# Antibody Fv mutants against a Chitinophaga specificity domain protein

The target was a type I restriction modification DNA specificity domain-containing protein from Chitinophaga.

Target sequence: MKDFTLQTYNPSAAQPGSLYLLSRGKNSGKPGFEPWRNSYVLFCDPDDLYKYYWCIYGMWQAKAFRQYLRGTCVQYISIGVMKTAIVSTMVAFSNINRYMDRLQAIAALELNLLQKIKLIEALKQSLLHSA

Starting Fv, numbered sequentially along each chain: VH: EVQLQESGPSLVKPSQTLSLTCSVTGVSITRYLWNWIRKFPGNKFEYMGYILPFGIALYNPSLKSRISFTRDTSKNQFYLKLNSVTTEDTATYYCAIGRMKIWGAGTTVTVSS VL: DVVMTQSPVSLPVSLGDQASISCRSSQSLDEGTAFYSLHWFLQKPGQSPKLLIYKNSNRESGVPDRFSGSGSGTDFTFKISRVEAEDLGVYFCFQSFHGPATFGGGTKLEIK

Backbone model:
């Protein structure tokens, strides 16, 4: 499972199969689908995008990237160290595909609930402002 | 087992908005990246962009001011809206999953007065 | 935008011949990575495109081994070792390494 590249942030590399990983601070390794300042761009096969996303998300949630942070002022993880950590985890986490449908369903449910919460807040505000 | 089918109007007048639906069976749209592609007369393809399950979309810059993608996970559908069409938007429109292994059948849209 | 130039535009062949299609990109698709985002599709009349080769040289599942892809940098080649009747149609290369992703102009494979 070494079928990806990792590069310094480059807006022109944003195409199918791109994932952005924070490169600095205690949130180093946090994955996202939109460009962030101080990120590395992971580029992979679009069919593997969510496999990489969930594996890296799990590493970040478990604080697995924090052990690699360097520097005294603004802590960072080097691109080479991040790539090695991801490769090692992808090999060890060969069964992520079994959970993929459940993880995606849970994420879709979470998004739907957040949108409904926003609607409820807007309705409450609208009612309180109509006199 | 995965199937995609585009639907929408076959004829749209210039300056109107083109709205297309991609209906998906055999897999949840929350699992994959979903593409829109169009083919112009003369065998010229244009990649239009993609939408992710979380609602994030990336568009071809040439279309960015006129195009938007949305989705409805409860209907297992995703949508293309293209504003202010001209005759140059006449094409067959396709949706496709992931690395574009599986495409829909395509829907031909003519933009004409 | 990265321009993908295919040659020839039309390729007349006899059944059983070897066929070779060239695709040239206006920018390198190889920036020192092992990951080439160059793909090959076939569209037969009245059908949707079919992915044949992904990431330069990988055959998609169900694609016969007579189809192959190779190349690097800006120069890429698609080959059919022995053309069969079901191989006729228009072949397209597609790059997704530089945004926006772009297609070549197509090569029509047809009987002499």
């Amino acid at each position: 499972m070494k079928d990806f590249t990792l590069q310094t942030y480059n807006p022109s590399a944003a195409q199918p199969g791109s994932l952005y990983l924070l490169s600095r601070g205690k949130n180093s390794g946090k994955p996202g689908f939109e460009p962030w300042r101080n990120s590395y761009v992971l580029f992979c096969d679009p069919d593997d995008l969510y496999k990489y996303y969930w594996c890296i998300y799990g590493m970040w949630q478990a604080k697995a990237f924090r052990q690699y942070l360097r520097g005294t002022c603004v802590q960072y993880i080097s691109i080479g160290v991040m790539k090695t950590a991801i490769v090692s985890t992808m090999v060890a986490f060969s069964n992520i595909n079994r959970y993929m449908d459940r993880l995606q369903a849970i994420a879709a449910l979470e998004l739907n609930l957040l949108q409904k919460i926003k609607l409820i807040e807007a309705l409450k505000q609208s009612l309180l402002h109509s006199a | 087992e995965v199937q995609l089918q585009e639907s929408g109007p076959s004829l749209v007048k210039p300056s109107q908005t083109l709205s297309l639906t991609c209906s998906v069976t055999g897999v949840s749209i929350t699992r994959y990246l979903w593409n829109w592609i169009r083919k112009f007369p003369g065998n010229k393809f244009e990649y239009m962009g993609y939408i992710l399950p979380f609602g994030i979309a990336l568009y071809n810059p040439s279309l960015k001011s006129r195009i938007s993608f949305t989705r409805d996970t409860s209907k297992n559908q995703f949508y293309l809206k293209l504003n202010s069409v001209t005759t140059e938007d006449t094409a067959t429109y396709y949706c496709a999953i992931g690395r574009m292994k599986i495409w829909g059948a395509g829907t031909t849209v003519t933009v004409s007065s | 935008d990265v321009v993908m130039t295919q040659s020839p535009v039309s390729l007349p062949v006899s059944l059983g011949d070897q066929a070779s299609i060239s695709c040239r990109s206006s920018q390198s698709l190889d920036e020192g990575t092992a990951f080439y985002s160059l793909h090959w599709f076939l569209q037969k009349p009245g059908q949707s495109p079919k992915l044949l080769i992904y990431k330069n040289s990988n055959r998609e599942s169900g694609v016969p081994d007579r189809f192959s892809g190779s190349g690097s940098g800006t120069d890429f080649t698609f080959k059919i070792s022995r053309v069969e009747a079901e191989d006729l149609g228009v072949y397209f290369c597609f790059q997704s390494f530089h945004g926006p992703a772009t297609f070549g102009g197509g090569t029509k494979l047809e009987i002499k």

All structures and effects on binding were computed predictions, and none was measured.

## Heavy-chain F54Y with light-chain S37N/Y54F/S96I

Bearing these four mutations, the binder was predicted to bind far less strongly than the starting design. Heavy-chain Phe54 in CDR-H2 had rested against target Phe33, Tyr50, Tyr53 and Ala107, and light-chain Ser37 against target Phe43. Light-chain Tyr54 and Ser96 had only grazed the target. The mutant could not be placed reliably, so no single mutation could be blamed, and all were dropped.

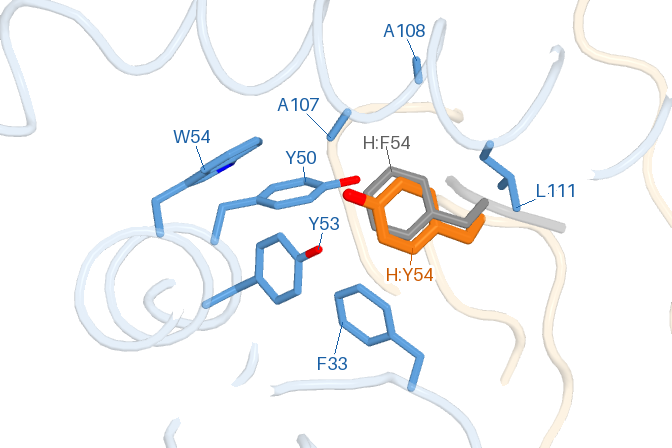
Heavy-chain F54Y near target Phe33, Tyr50, Tyr53 and Ala107, with the old side chain gray, the new one orange and target residues blue. Only one of the repeated predictions is pictured each time, with dashes for its possible hydrogen bonds; some don't hold up in repeat predictions, and the text doesn't count them.

## Heavy-chain R31Y

Carrying R31Y, the binder was impaired in predicted binding relative to the starting design. Heavy-chain Arg31 in CDR-H1 had lain against target Met100 and formed a salt bridge with target Asp101. The mutant's placement was uncertain, but tyrosine cannot supply that positive charge, a plausible cause of the loss. Arginine was retained.

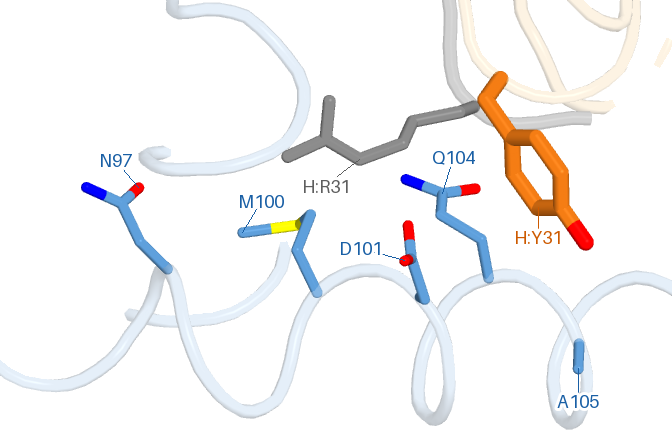
Heavy-chain R31Y near target Met100, Asp101 and Gln104.

## Light-chain E31V

With E31V, predicted target engagement improved over the starting design. Light-chain Glu31 in CDR-L1 had brushed target Gln7, and valine brushed both target Thr5 and Gln7. Elsewhere, heavy-chain Phe54 gained target Trp54, while light-chain Phe35 lost target Cys44. Removing an unpaired charge may have helped, though such faint local contacts explained little. This mutant became the best design so far.

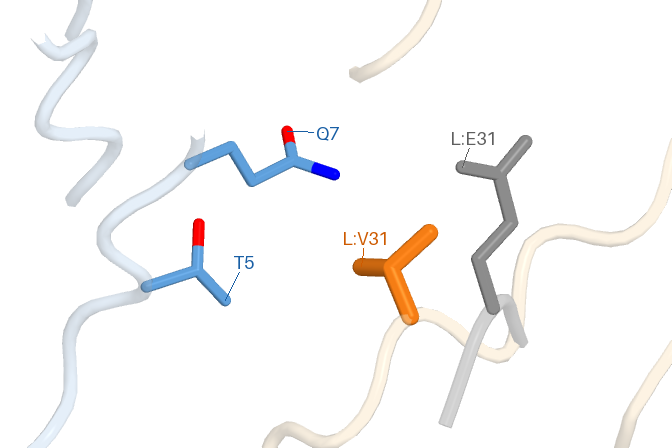
Light-chain E31V beside target Thr5 and Gln7.

## Light-chain F97L

Bearing F97L, the binder was predicted to bind less strongly than the best design so far. Light-chain Phe97 in CDR-L3 had leaned on target Gln7 and Phe43. Leucine kept Phe43 and made a backbone hydrogen bond to target Gln15, but lost Gln7. Light-chain Ala101 also gained target Gln15, and heavy-chain Leu58 lost target Ala14. The smaller side chain may have covered this surface less well, and the mutant was set aside.

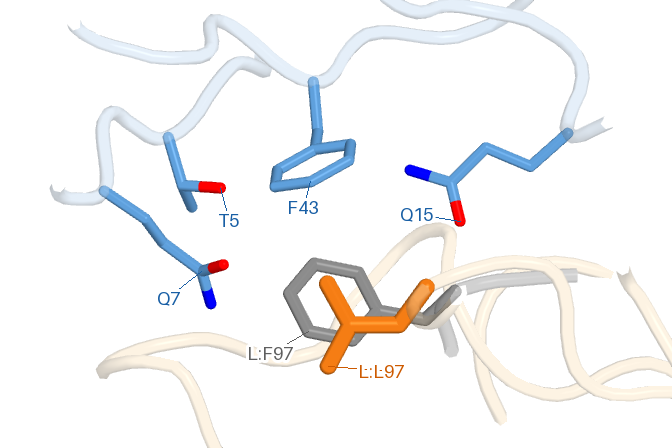
Light-chain F97L near target Gln7, Gln15 and Phe43.

## Light-chain F35I/F97T

Carrying F35I/F97T, the binder was severely impaired in predicted binding. In the best design so far, light-chain Phe35 in CDR-L1 met target Asp3 and Phe43, and light-chain Phe97 met target Gln7 and Phe43. No dependable binding arrangement emerged for the mutant. Replacing both rings with short, branched side chains probably left Phe43 poorly covered, and neither mutation was kept.

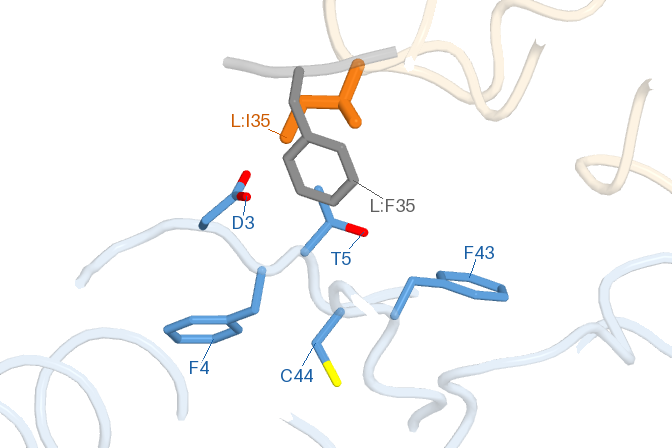
Light-chain F35I near target Asp3, Thr5 and Phe43.

## Heavy-chain P53L with light-chain F97L

With P53L and F97L together, predicted engagement rose above the best design so far. Heavy-chain Pro53 in CDR-H2 had reached only target Tyr50. Leucine spread across target Phe33, Tyr50, Tyr53 and Gln104 and made a backbone hydrogen bond to Tyr50, as did heavy-chain Tyr32. Light-chain Leu97 held target Phe43 but lost Gln7.

Since F97L alone had been unfavorable on the same background, the gain pointed to P53L, whose longer hydrophobic side chain appeared to fill the aromatic patch better. Both mutations were carried forward.

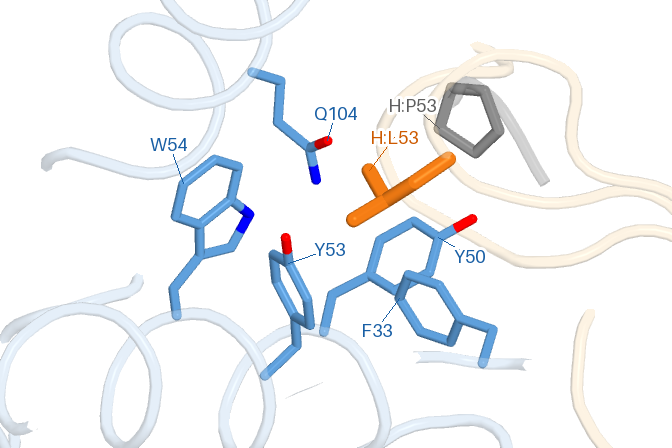
Heavy-chain P53L among target Phe33, Tyr50, Tyr53 and Gln104.

## Heavy-chain L53I/F54W/G98R with light-chain Y36F

Bearing this combination, the binder was predicted to bind far less strongly than the best design so far. It sat differently on the target, and heavy-chain Ile53 kept only Tyr50 of the target residues leucine had covered. Heavy-chain Trp54 stayed on the aromatic patch, meeting target Phe33 and Tyr50 in place of Trp54 and Ala107.

Heavy-chain Arg98 in CDR-H3 merely skimmed target Asp47, and neighboring Arg99 lost target Pro46. Light-chain Phe36 gave up the tyrosine's contacts with target Phe4 and Thr5. Any of these changes could have contributed, and all were discarded.

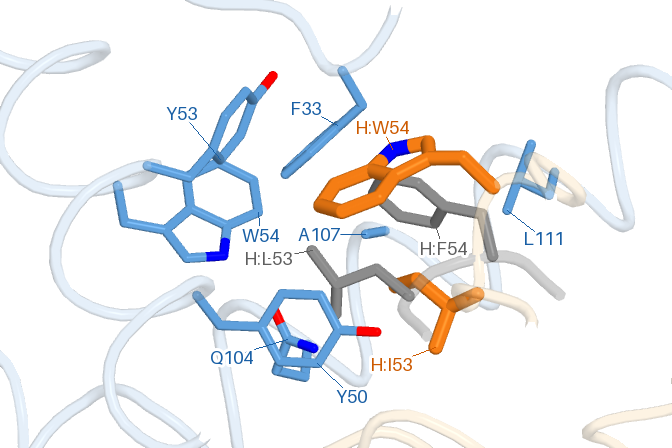
Heavy-chain F54W and L53I near target Phe33, Tyr50, Tyr53, Trp54 and Leu111.

## Heavy-chain T30S/L52F/K101N with light-chain G99F

Carrying these mutations, the binder was essentially unchanged in predicted binding. Heavy-chain Phe52 in CDR-H2 added target Leu49 to the leucine's contacts with Phe33 and Tyr50. Light-chain Phe99 settled against target Pro16, where glycine had only skirted the loop, and heavy-chain Asn101 grazed target Asp47.

However, heavy-chain Ser30 lacked the threonine's backbone hydrogen bond to target Gln104, and the backbone bonds from heavy-chain Tyr32 and Leu53 to target Tyr50 disappeared. Gains and losses may have cancelled, and the best design so far stood.

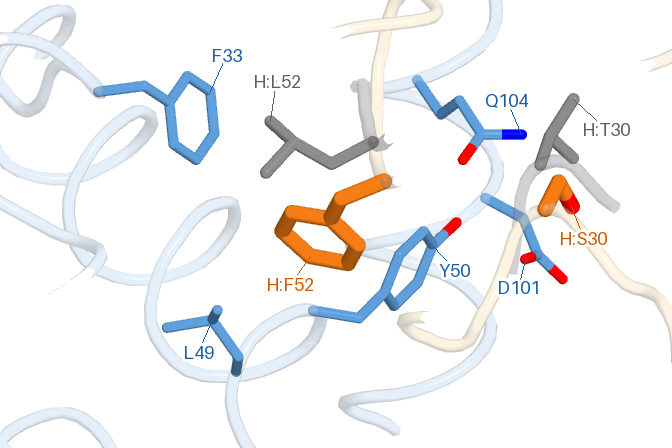
Heavy-chain L52F and T30S near target Phe33, Leu49, Tyr50 and Gln104.

## Heavy-chain L33W/L58W

With L33W/L58W, predicted engagement fell far below the best design so far. Heavy-chain Leu33 in CDR-H1 had nestled against target Pro16 and Pro46, while Leu58 in CDR-H2 lightly touched target Ala14, Phe33 and Glu34. The mutant could not be positioned with confidence. One or both tryptophans may have been too bulky, and both leucines stayed.

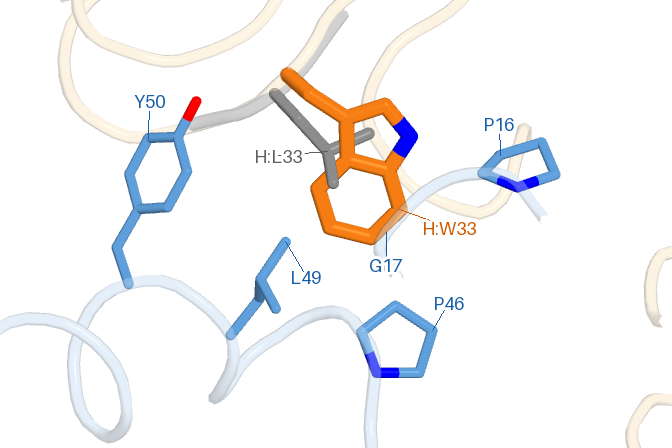
Heavy-chain L33W near target Pro16, Pro46 and Tyr50.

## Heavy-chain N35Y with light-chain L97I

Bearing N35Y and L97I, the binder was predicted to bind about as strongly as the best design so far. Light-chain Ile97 met target Phe43 as leucine had, and heavy-chain position 35 traded a faint contact with target Pro16 for one with Pro46.

The binder shifted, giving heavy-chain Tyr50 a hydrogen bond to target Ser18 while heavy-chain Leu53 exchanged target Phe33 and Tyr53 for Ala108. The rearrangement brought no evident net benefit, and the pair was not adopted.

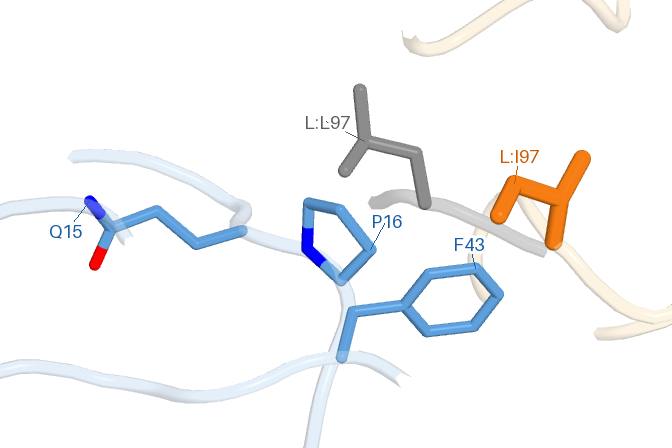
Light-chain L97I near target Gln15, Pro16 and Phe43.

## Heavy-chain T30S/L52F/I56V with light-chain S37F

Carrying this set, the binder was improved in predicted binding over the best design so far. Light-chain Ser37 in CDR-L1 had by then no stable contact, whereas phenylalanine reached target Phe43 and Cys44. Heavy-chain Phe52 again added target Leu49, Val56 kept the isoleucine's contact with target Phe33, and Ser30 again lacked the bond to target Gln104. As the binder shifted, light-chain Phe35 gained target Asp3 and Phe4, while backbone bonds to target Tyr50 were lost.

T30S/L52F had appeared earlier in a neutral mutant, so the new ring at light-chain position 37 was an attractive explanation, although no mutant isolated it. All four mutations were carried forward.

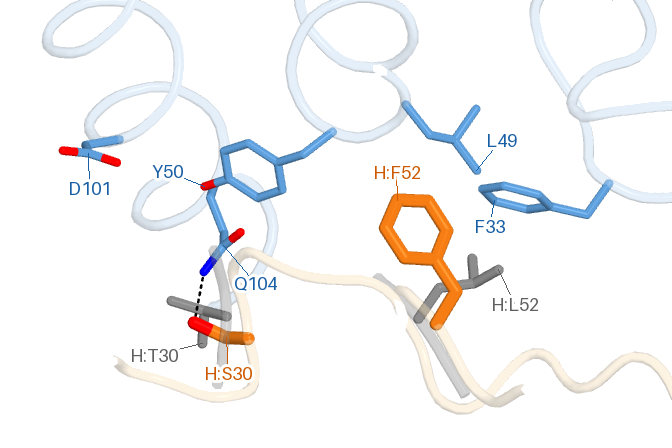
Heavy-chain L52F and T30S beside target Phe33, Leu49, Tyr50 and Gln104.

## Heavy-chain F54D with light-chain Y54H/K55H/G99Y

With these mutations, predicted engagement dropped far below the best design so far. Heavy-chain Phe54 had lain among target Phe33, Tyr53 and Trp54. In the light chain, Lys55 in CDR-L2 had formed a salt bridge with target Asp3, Gly99 had bonded backbone to backbone with target Ala14, and framework Tyr54 had grazed target Asp45.

The mutant had no reliable placement. Putting a carboxylate among aromatic rings and replacing lysine with a mostly neutral histidine were both plausible costs, but they could not be separated. Nothing was kept.

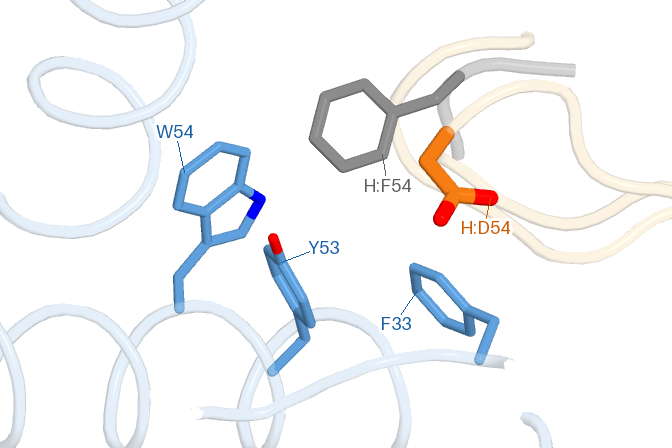
Heavy-chain F54D near target Phe33, Tyr53 and Trp54, with the mutant laid onto the earlier design's pose.

## Heavy-chain G98R

Bearing G98R alone, the binder was predicted to bind far less strongly than the best design so far. Heavy-chain Gly98 had skimmed target Pro46 and Asp47, but arginine found no lasting partner despite the nearby acid. Heavy-chain Arg99 lost target Pro46, as in the earlier mutant containing G98R, and light-chain Phe35 lost target Phe4 and Thr5. CDR-H3 may have needed glycine's small size or flexibility to seat Arg99, and glycine was retained.

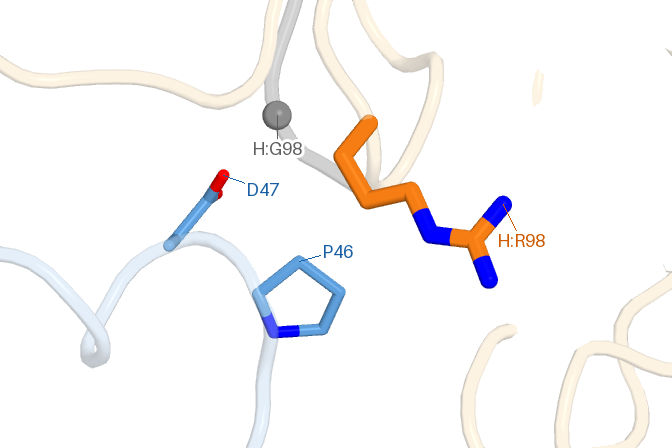
Heavy-chain G98R near target Pro46 and Asp47.

## Heavy-chain R31S with light-chain F35M

Carrying R31S and F35M, the binder was impaired in predicted binding relative to the best design so far. Heavy-chain Ser31 lost the salt bridge to target Asp101 and only brushed target Tyr50, where arginine had made firm contact. Light-chain Met35 kept target Asp3 and Phe4 but lost Thr5. The missing charge echoed R31Y, though either mutation could have contributed, and both were dropped.

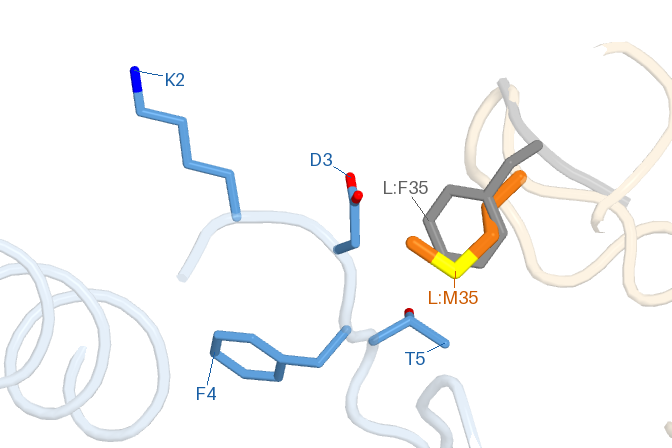
Light-chain F35M near target Asp3, Phe4 and Thr5.

## Final design and target preferences

The best design overall combined heavy-chain T30S/L52F/P53L/I56V with light-chain E31V/S37F/F97L. It was predicted to bind far better than the starting design, with moderate confidence in the modelled interface.

Final sequence: VH: EVQLQESGPSLVKPSQTLSLTCSVTGVSISRYLWNWIRKFPGNKFEYMGYIFLFGVALYNPSLKSRISFTRDTSKNQFYLKLNSVTTEDTATYYCAIGRMKIWGAGTTVTVSS VL: DVVMTQSPVSLPVSLGDQASISCRSSQSLDVGTAFYFLHWFLQKPGQSPKLLIYKNSNRESGVPDRFSGSGSGTDFTFKISRVEAEDLGVYFCFQSLHGPATFGGGTKLEIK

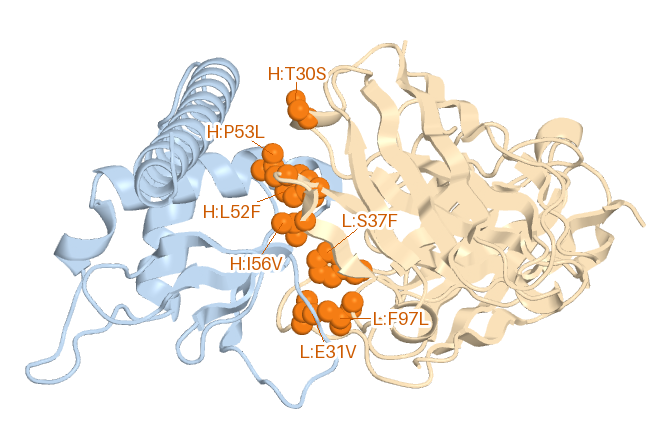
The final complex, with the target pale blue, the binder pale orange and side chains that differ from the start as orange spheres.

The predictions favored hydrophobic side chains at heavy-chain positions 52, 53, 54 and 56, covering target Phe33, Leu49, Tyr50, Tyr53 and Trp54, with the clearest support for leucine at 53. On the other side of the interface, they favored light-chain Phe37 and Leu97 against target Phe43, Phe35 along target Asp3 to Thr5, and valine over glutamate at light-chain position 31.

The favored designs also paired positive charges with the target's acids: heavy-chain Arg31 with Asp101, heavy-chain Arg99 with Asp45 and Asp47, and light-chain Lys55 with Asp3. Extra charge was not automatically useful, as arginine in place of heavy-chain Gly98 was strongly disfavored. The predictions also argued against giving up heavy-chain Arg31. More tentatively, because these were tested only in combinations, they argued against replacing heavy-chain Phe54 or light-chain Phe35, and against tryptophans at heavy-chain positions 33 and 58.